# A nanobody against a nucleotidyltransferase domain from Olsenella

A helix-borne phenylalanine offers its ring at this site, near a lysine-bearing loop and several acidic side chains. The target is a nucleotidyltransferase domain-containing protein from Olsenella sp. YH-ols2217, possibly just one domain of it. Every structure and outcome here is a model's prediction, plausible but untested.

Target: MVLTIDRITQAVHSACRGRPVSAAFLFGSYARGEATAESDVDLRIECTGCYRFSDVLDIQEALERELGLSVDVLSKPKRLMAPEFRAALDRDERLICVTQ

Starting nanobody: QVQLQESGGGLVQAGGSLRLSCAASGGERDRKYMAWFRQAPGKAREFAAGISWRYGDIDYEDSVKGRFTISRDNAKNTMYLQMNSLKPEDTAVYYCAAGKKLVASYPDQEELYNYWGKGTQVTVSS

Structure prediction before any mutation:
Amino acid sequence: MVLTIDRITQAVHSACRGRPVSAAFLFGSYARGEATAESDVDLRIECTGCYRFSDVLDIQEALERELGLSVDVLSKPKRLMAPEFRAALDRDERLICVTQ
Amino acid sequence: QVQLQESGGGLVQAGGSLRLSCAASGGERDRKYMAWFRQAPGKAREFAAGISWRYGDIDYEDSVKGRFTISRDNAKNTMYLQMNSLKPEDTAVYYCAAGKKLVASYPDQEELYNYWGKGTQVTVSS
């Protein structure tokens, strides 16, 4: 089953609630409109308080539980990514969640 | 199950080069991020280099930046580590590791890797 972006957005908002996530971006096949039933949901988060890997894993597990699909959550700052990957994100990624 | 098999280790003079290989079984879902760790005698095992399999994003530990190059060959399901300008401090057992999750934010956390090879010895003489 291919999820809608609206459903992914609702789940992301819920899973990031009460956590120091300032923004979330969809990337990969879902962001490009190319998702299949076998596609992972790929997310990049901007998380100012994710000092331990468990902070990111908790979000990832919550999303997998809610969506019933494999979810990959990347919190690495975009400036630290390889230039080719950063360019792909700049082209494809789609903002789906901003918190105040 | 994923099996990881390292090869290419050996003895080399300081300033020399070696190329390590890690052949992986299993599908892409079991190795979304792959890495080389190394353990010098009497030290904790440490991250050296890693690569996200699908996206090709790469991470290096500072001590190897500019000298080591990680790459992969999708057709052969093989990760490589080209090690140039080798120093005696690079002497270690080098381990291949693979994780089911995209772990690029915390590549040095061994707990995030699901599969480990047995290691290959690299020895750099003065």

Numbering is sequential along each chain, and "position" always refers to the binder. Each candidate is made from the current lead, initially the starting nanobody, and compared with it.

## 1. Positions 104 and 109

The first candidate changes A to S at position 104 and Q to D at position 109, both in CDR3. The alanine grazes target L74 and K76, and the glutamine rests on F53. The pair is predicted to bind worse. Serine hydrogen-bonds to the target's S75 backbone, but aspartate finds no partner and binder positions 102 and 106 lose contacts, which probably outweighs the gain.

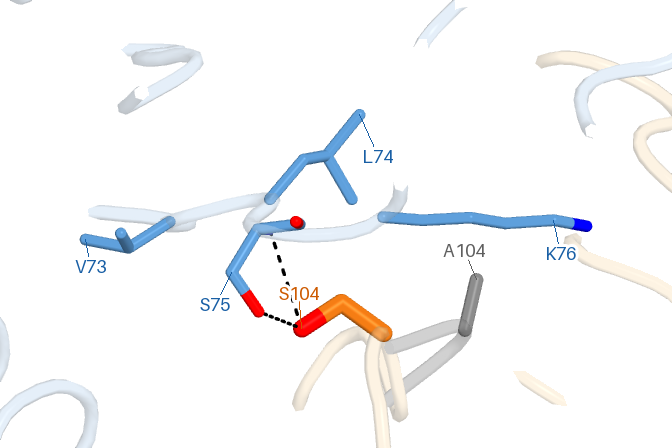
A to S at position 104 near target L74, S75 and K76, with the old side chain gray, the new orange and the target blue. Only one of the repeated predictions is pictured each time, with dashes for its possible hydrogen bonds; only those that persist from model to model count as bonds in the text.

## 2. Positions 105 and 106

Next come S to L at position 105 and Y to G at position 106. The serine hydrogen-bonds to target S75 and K76; the tyrosine covers R52, F53 and V56 and bonds to the C50 backbone. The modelled interaction gets weaker. Leucine reaches target Y51, but glycine holds nothing, plausibly leaving a nonpolar patch uncovered.

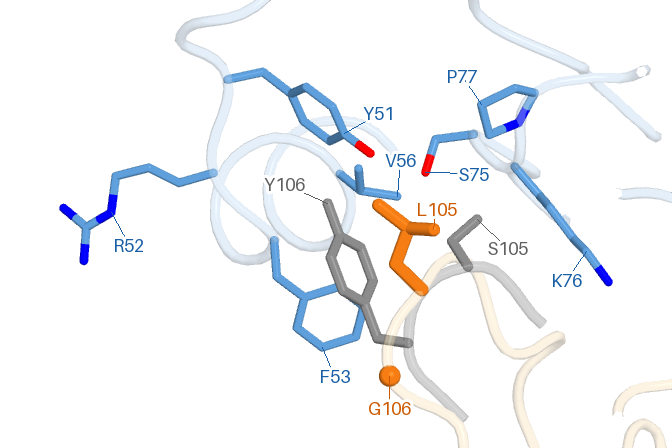
S to L at position 105 and Y to G at position 106, near target Y51, F53 and S75.

## 3. Positions 57 and 106

D to R at position 57, in CDR2, accompanies Y to L at position 106. The aspartate pairs with target K76, touches M81 and F85 and bonds to the A82 backbone, while the tyrosine lies against F53. The calculation strongly disfavors this candidate and cannot place it reliably. Charge reversal beside K76 and loss of the ring are both suspects.

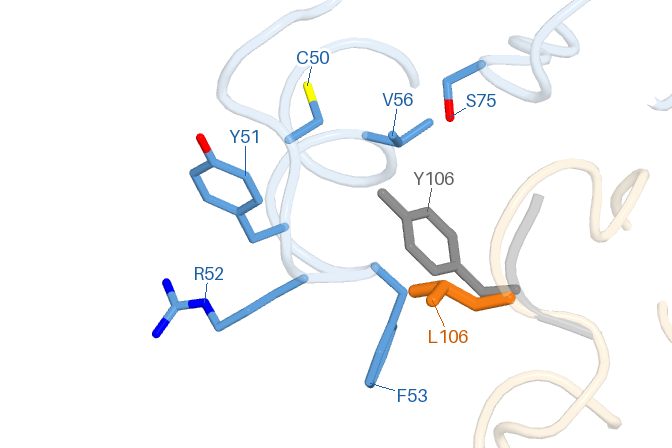
Y to L at position 106, overlaid on the earlier pose, near target C50, F53 and V56.

## 4. Positions 29 and 55

This candidate has R to G at position 29, in CDR1, and Y to R at position 55, in CDR2. The original arginine engages target D40 and the E38 backbone; the tyrosine contacts F27 and F85 and hydrogen-bonds to D42. Binding is far less likely, by the model, with no trustworthy pose. Losing a salt bridge and putting charge against phenylalanines could each contribute.

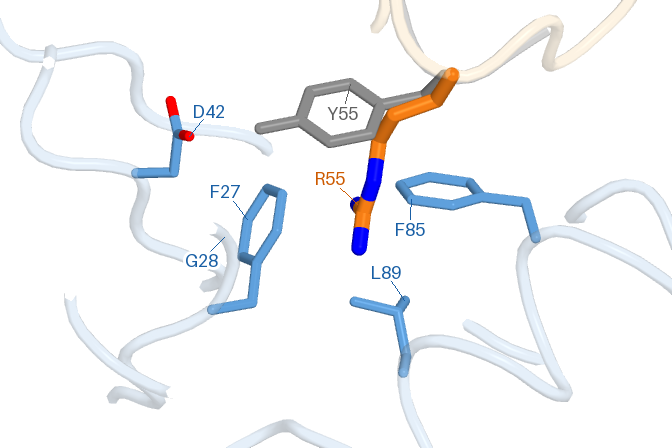
Y to R at position 55, overlaid on the earlier pose, near target F27, D42 and F85.

## 5. Positions 32 and 106

K to Y at position 32, in CDR1, joins Y to M at position 106. The lysine bridges target D40 and D72 and bonds to S70; the old tyrosine covers the F53 patch. Predicted binding is much worse, and the pose uncertain. Tyrosine cannot offset the acidic charges, and methionine lacks a ring and hydroxyl, so either may be responsible.

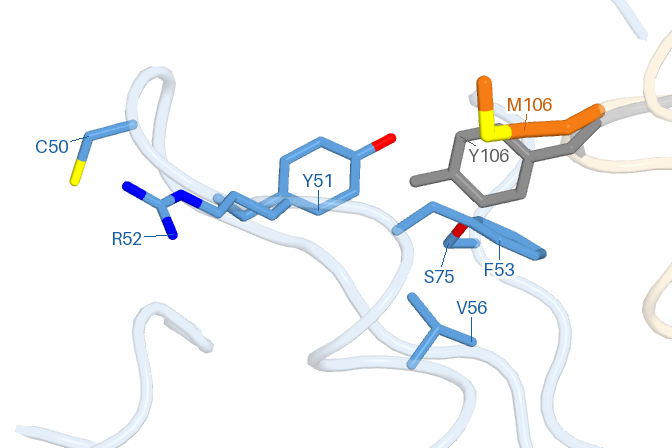
Y to M at position 106, near target C50, R52 and F53.

## 6. Positions 54 and 58

Within CDR2, the mutations are R to H at position 54 and I to T at position 58. The arginine has no stable partner, and the isoleucine brushes target K76 and A82. This candidate is predicted to bind better and becomes the current lead. Histidine stays unengaged, while threonine's backbone hydrogen-bonds to K76. Because that bond uses the main chain, any benefit probably reflects how the loop sits.

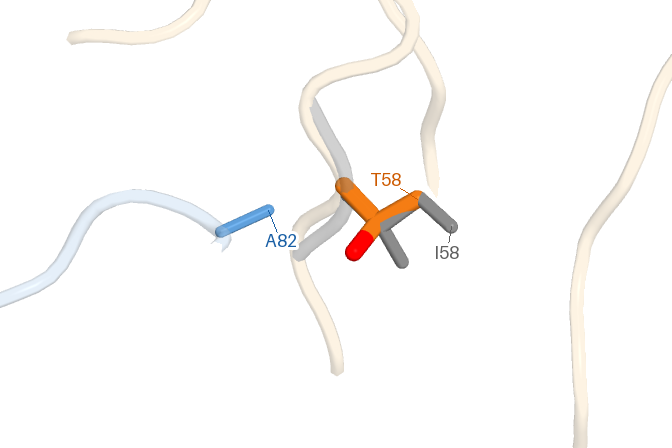
I to T at position 58, near target A82.

## 7. Positions 105 and 112

In CDR3, S to D at position 105 comes with L to M at position 112. The serine bonds to target S75 and K76, and the leucine touches F53. The calculation heavily disfavors the pair and yields no dependable pose. A carboxylate may be poorly accommodated against the target's backbone, though methionine's share is unknown.

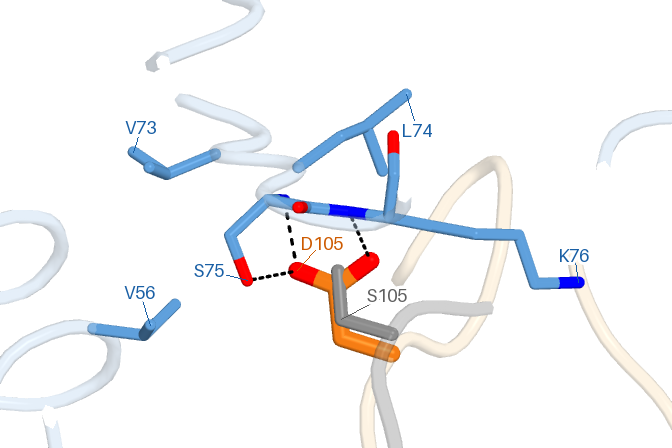
S to D at position 105, near target L74, S75 and K76.

## 8. Positions 57 and 106

Here D to Y at position 57 meets Y to W at position 106, replacing the partners of target K76 and the C50 backbone. The modelled interaction becomes much weaker. The new tyrosine touches target L74 and F85, and tryptophan spans Y51, R52, F53 and V56. Extra ring surface apparently cannot repay the lost salt bridge and hydrogen bonds.

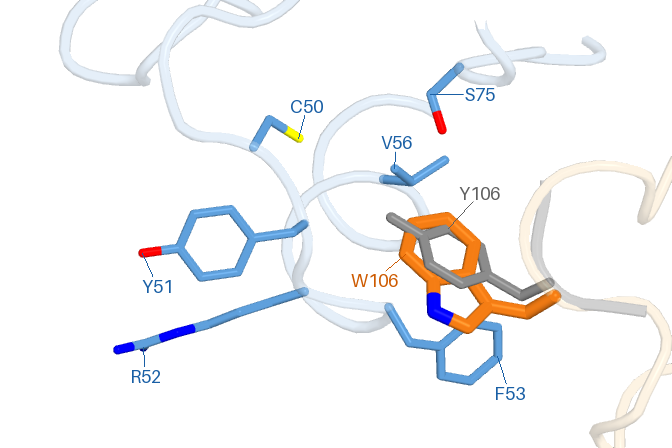
Y to W at position 106, near target Y51, R52, F53 and V56.

## 9. Positions 102 and 105

The mutations are L to I at position 102 and S to T at position 105. The leucine touches target D72 and L74, its backbone bonding to D72; the serine bonds to S75 and K76. The candidate is less likely to bind, by the model. Isoleucine keeps only contact with D72, and threonine a bond to S75. Branching so near the main chain may disturb the loop's fit.

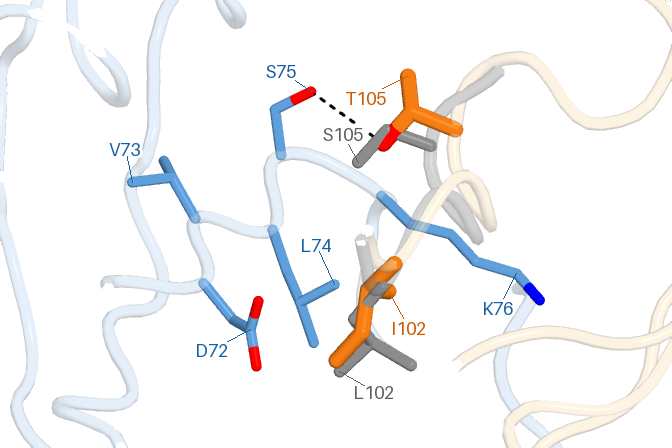
L to I at position 102 and S to T at position 105, near target D72, L74 and S75.

## 10. Positions 29 and 55

R to Y at position 29 is combined with Y to M at position 55. The arginine holds target E38 and D40, and the old tyrosine meets F27, F85 and D42. This design is predicted to bind far worse. Position 29 disengages, while methionine keeps both phenylalanines but loses D42, suggesting that nonpolar contact alone is insufficient here.

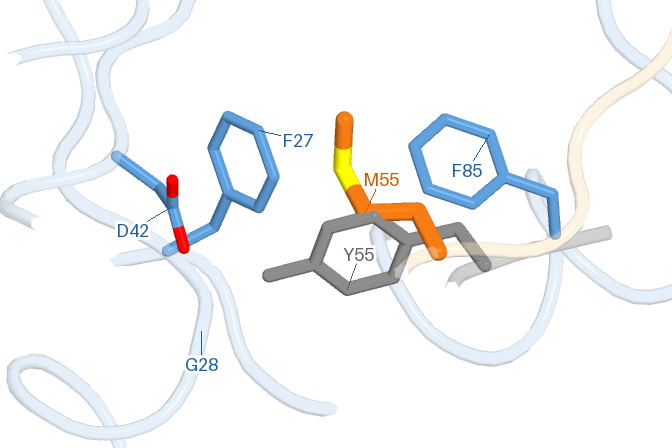
Y to M at position 55, near target F27, D42 and F85.

## 11. Positions 99 and 101

This CDR3 pair is G to A at position 99 and K to R at position 101. The glycine has no lasting target contact; the lysine touches Q60 and pairs with E64. The calculation favors the candidate, making it the current lead. Arginine adds target L57 and a salt bridge to E61, its broad charged group plausibly suiting two glutamates. Alanine stays off the target but might stiffen the loop.

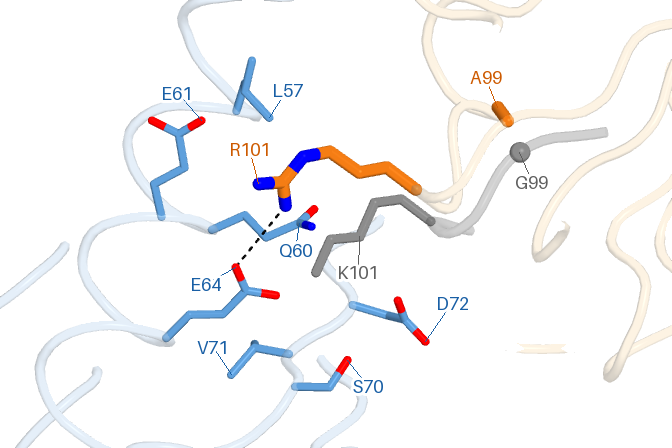
G to A at position 99 and K to R at position 101, near target L57, E61 and E64.

## 12. Positions 32 and 106

K to I at position 32 and Y to R at position 106 replace the lysine between target D40 and D72 and the ring against Y51, R52, F53 and V56. Binding becomes far less likely, by the model, and no pose is convincing. The acids would lose a countercharge, and the new arginine might repel target R52.

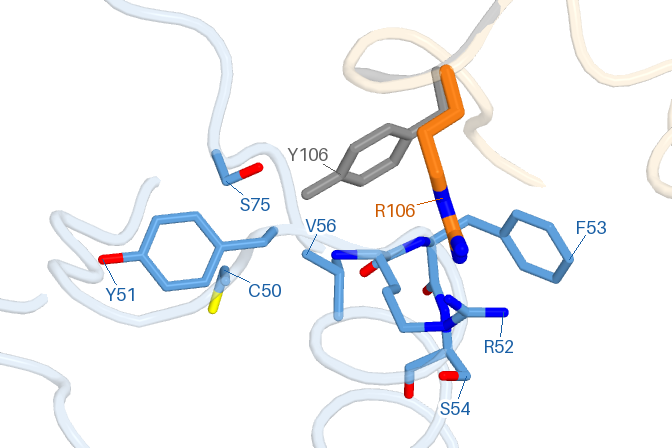
Y to R at position 106, overlaid on the earlier pose, near target Y51, R52 and F53.

## 13. Positions 101 and 109

R to K at position 101 goes with Q to R at position 109. The old arginine bridges target E61 and E64, and the glutamine touches F53. Predicted binding is about the same, and the current lead stays. Lysine keeps E64 and bonds to S70, while the new arginine retains F53. Either cation may serve at position 101, unless the mutations offset each other.

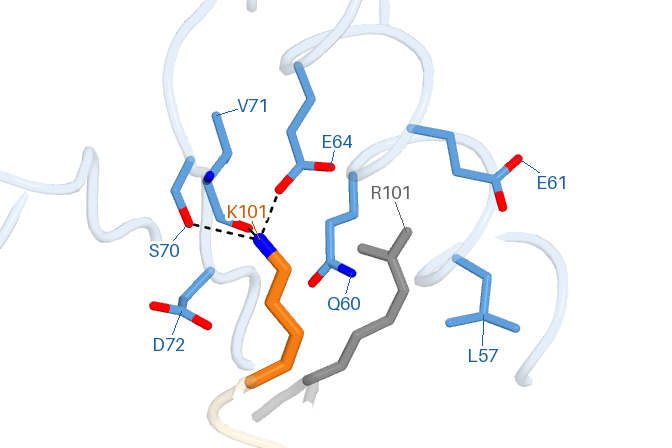
R to K at position 101, near target E61, E64 and S70.

## 14. Positions 57 and 58

D to G at position 57 and T to S at position 58 alter neighbors that both hold target K76, by salt bridge and backbone hydrogen bond respectively. The modelled interaction weakens sharply. Both new residues only skim target A82, glycine also F85. Releasing K76 is a likely cause, and binder R29 also loses its salt bridge.

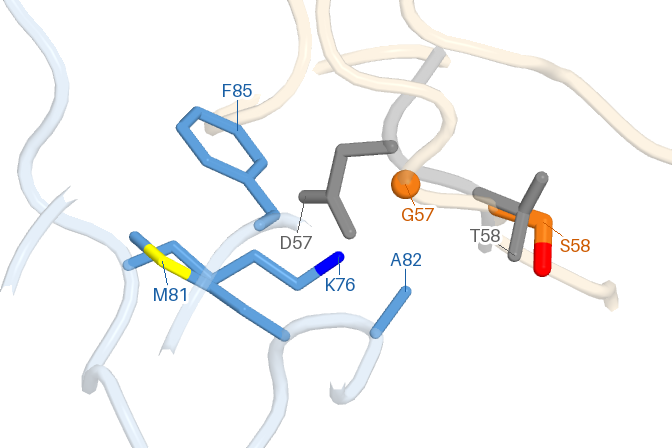
D to G at position 57 and T to S at position 58, near target K76, A82 and F85.

## 15. Positions 54 and 105

This candidate carries H to R at position 54 and S to Y at position 105. The histidine is unengaged; the serine bonds to target S75 and K76. It is predicted to bind far better and becomes the current lead. The restored arginine now pairs with target D40, the new tyrosine lies against K76, P77 and L80, and binder Y106 gains a bond to S75. A broad ring plausibly covers surface that serine cannot reach, though the salt bridge may share the credit.

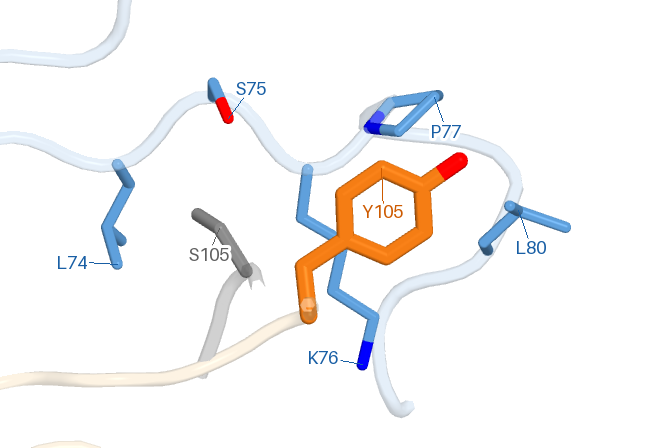
S to Y at position 105, near target K76, P77 and L80.

## 16. Positions 54 and 104

R to K at position 54 accompanies A to P at position 104. The arginine pairs with target D40, and the alanine grazes L74. The calculation strongly disfavors them. Lysine switches to target D42 and proline meets F53 and V56, but binder R101 and V103 lose F53, and binder Y106 its bond to C50. Proline may be distorting CDR3.

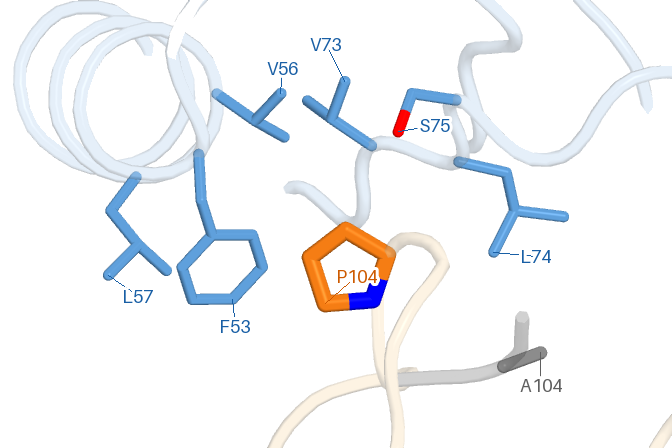
A to P at position 104, with the old binder overlaid on the new pose, near target F53, V56 and L74.

## 17. Positions 102 and 104

L to K at position 102 and A to W at position 104 replace residues that touch target L74, the leucine also contacting D72. The modelled interaction is much weaker. Lysine bridges target D42 and D72, and tryptophan meets L74 and F85, yet binder positions 29, 101 and 106 lose contacts. The new side chains may displace their neighbors.

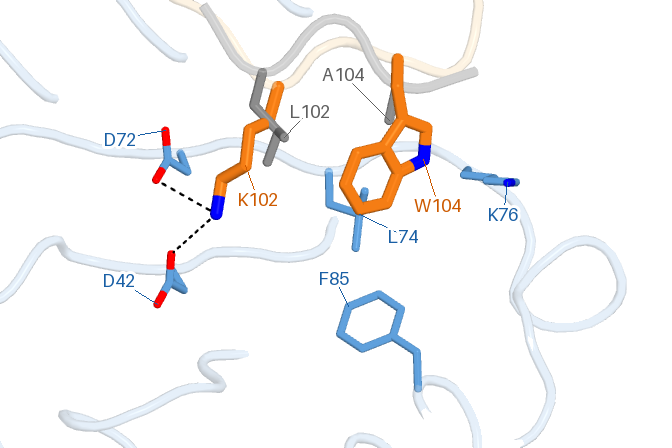
L to K at position 102 and A to W at position 104, near target D42, D72, L74 and F85.

## What the target wants

Candidate 15 is the best design, predicted to bind far better than the start, with a confidently modelled interface. It carries forward T58, A99, R101 and Y105.

Final nanobody: QVQLQESGGGLVQAGGSLRLSCAASGGERDRKYMAWFRQAPGKAREFAAGISWRYGDTDYEDSVKGRFTISRDNAKNTMYLQMNSLKPEDTAVYYCAAAKRLVAYYPDQEELYNYWGKGTQVTVSS

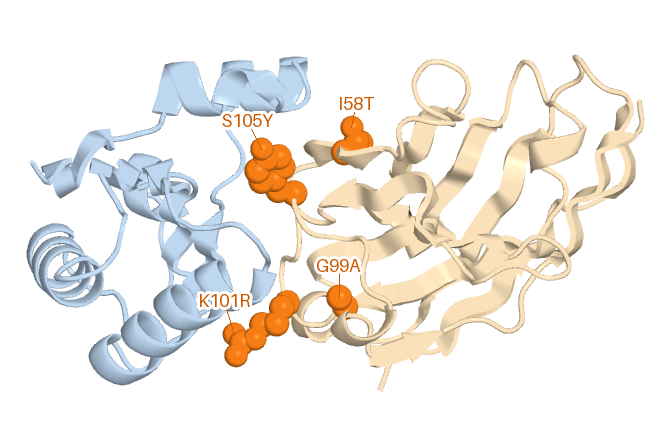
The final complex, target pale blue and binder pale orange, with side chains that differ from the start as orange spheres.

Mutations came in pairs, so individual preferences are inferences. The predictions favor complementary charge: binder R29, K32 and R54 around target D40, arginine or perhaps lysine at position 101 by the helical glutamates, and binder D57 and D59, with the T58 backbone, holding target K76.

They also favor tyrosines at position 55 against target F27 and F85, at position 105 against P77 and L80, and at position 106 against F53 and V56. Those at 55 and 106 combine ring contact with hydrogen bonding. Leucine at position 102 and a small alanine at 104 appear to preserve CDR3's fit.

The calculations discourage removing or reversing paired charges, replacing binder Y55 or Y106, placing an acid at position 105, and enlarging position 104, where new contacts repeatedly come with losses elsewhere.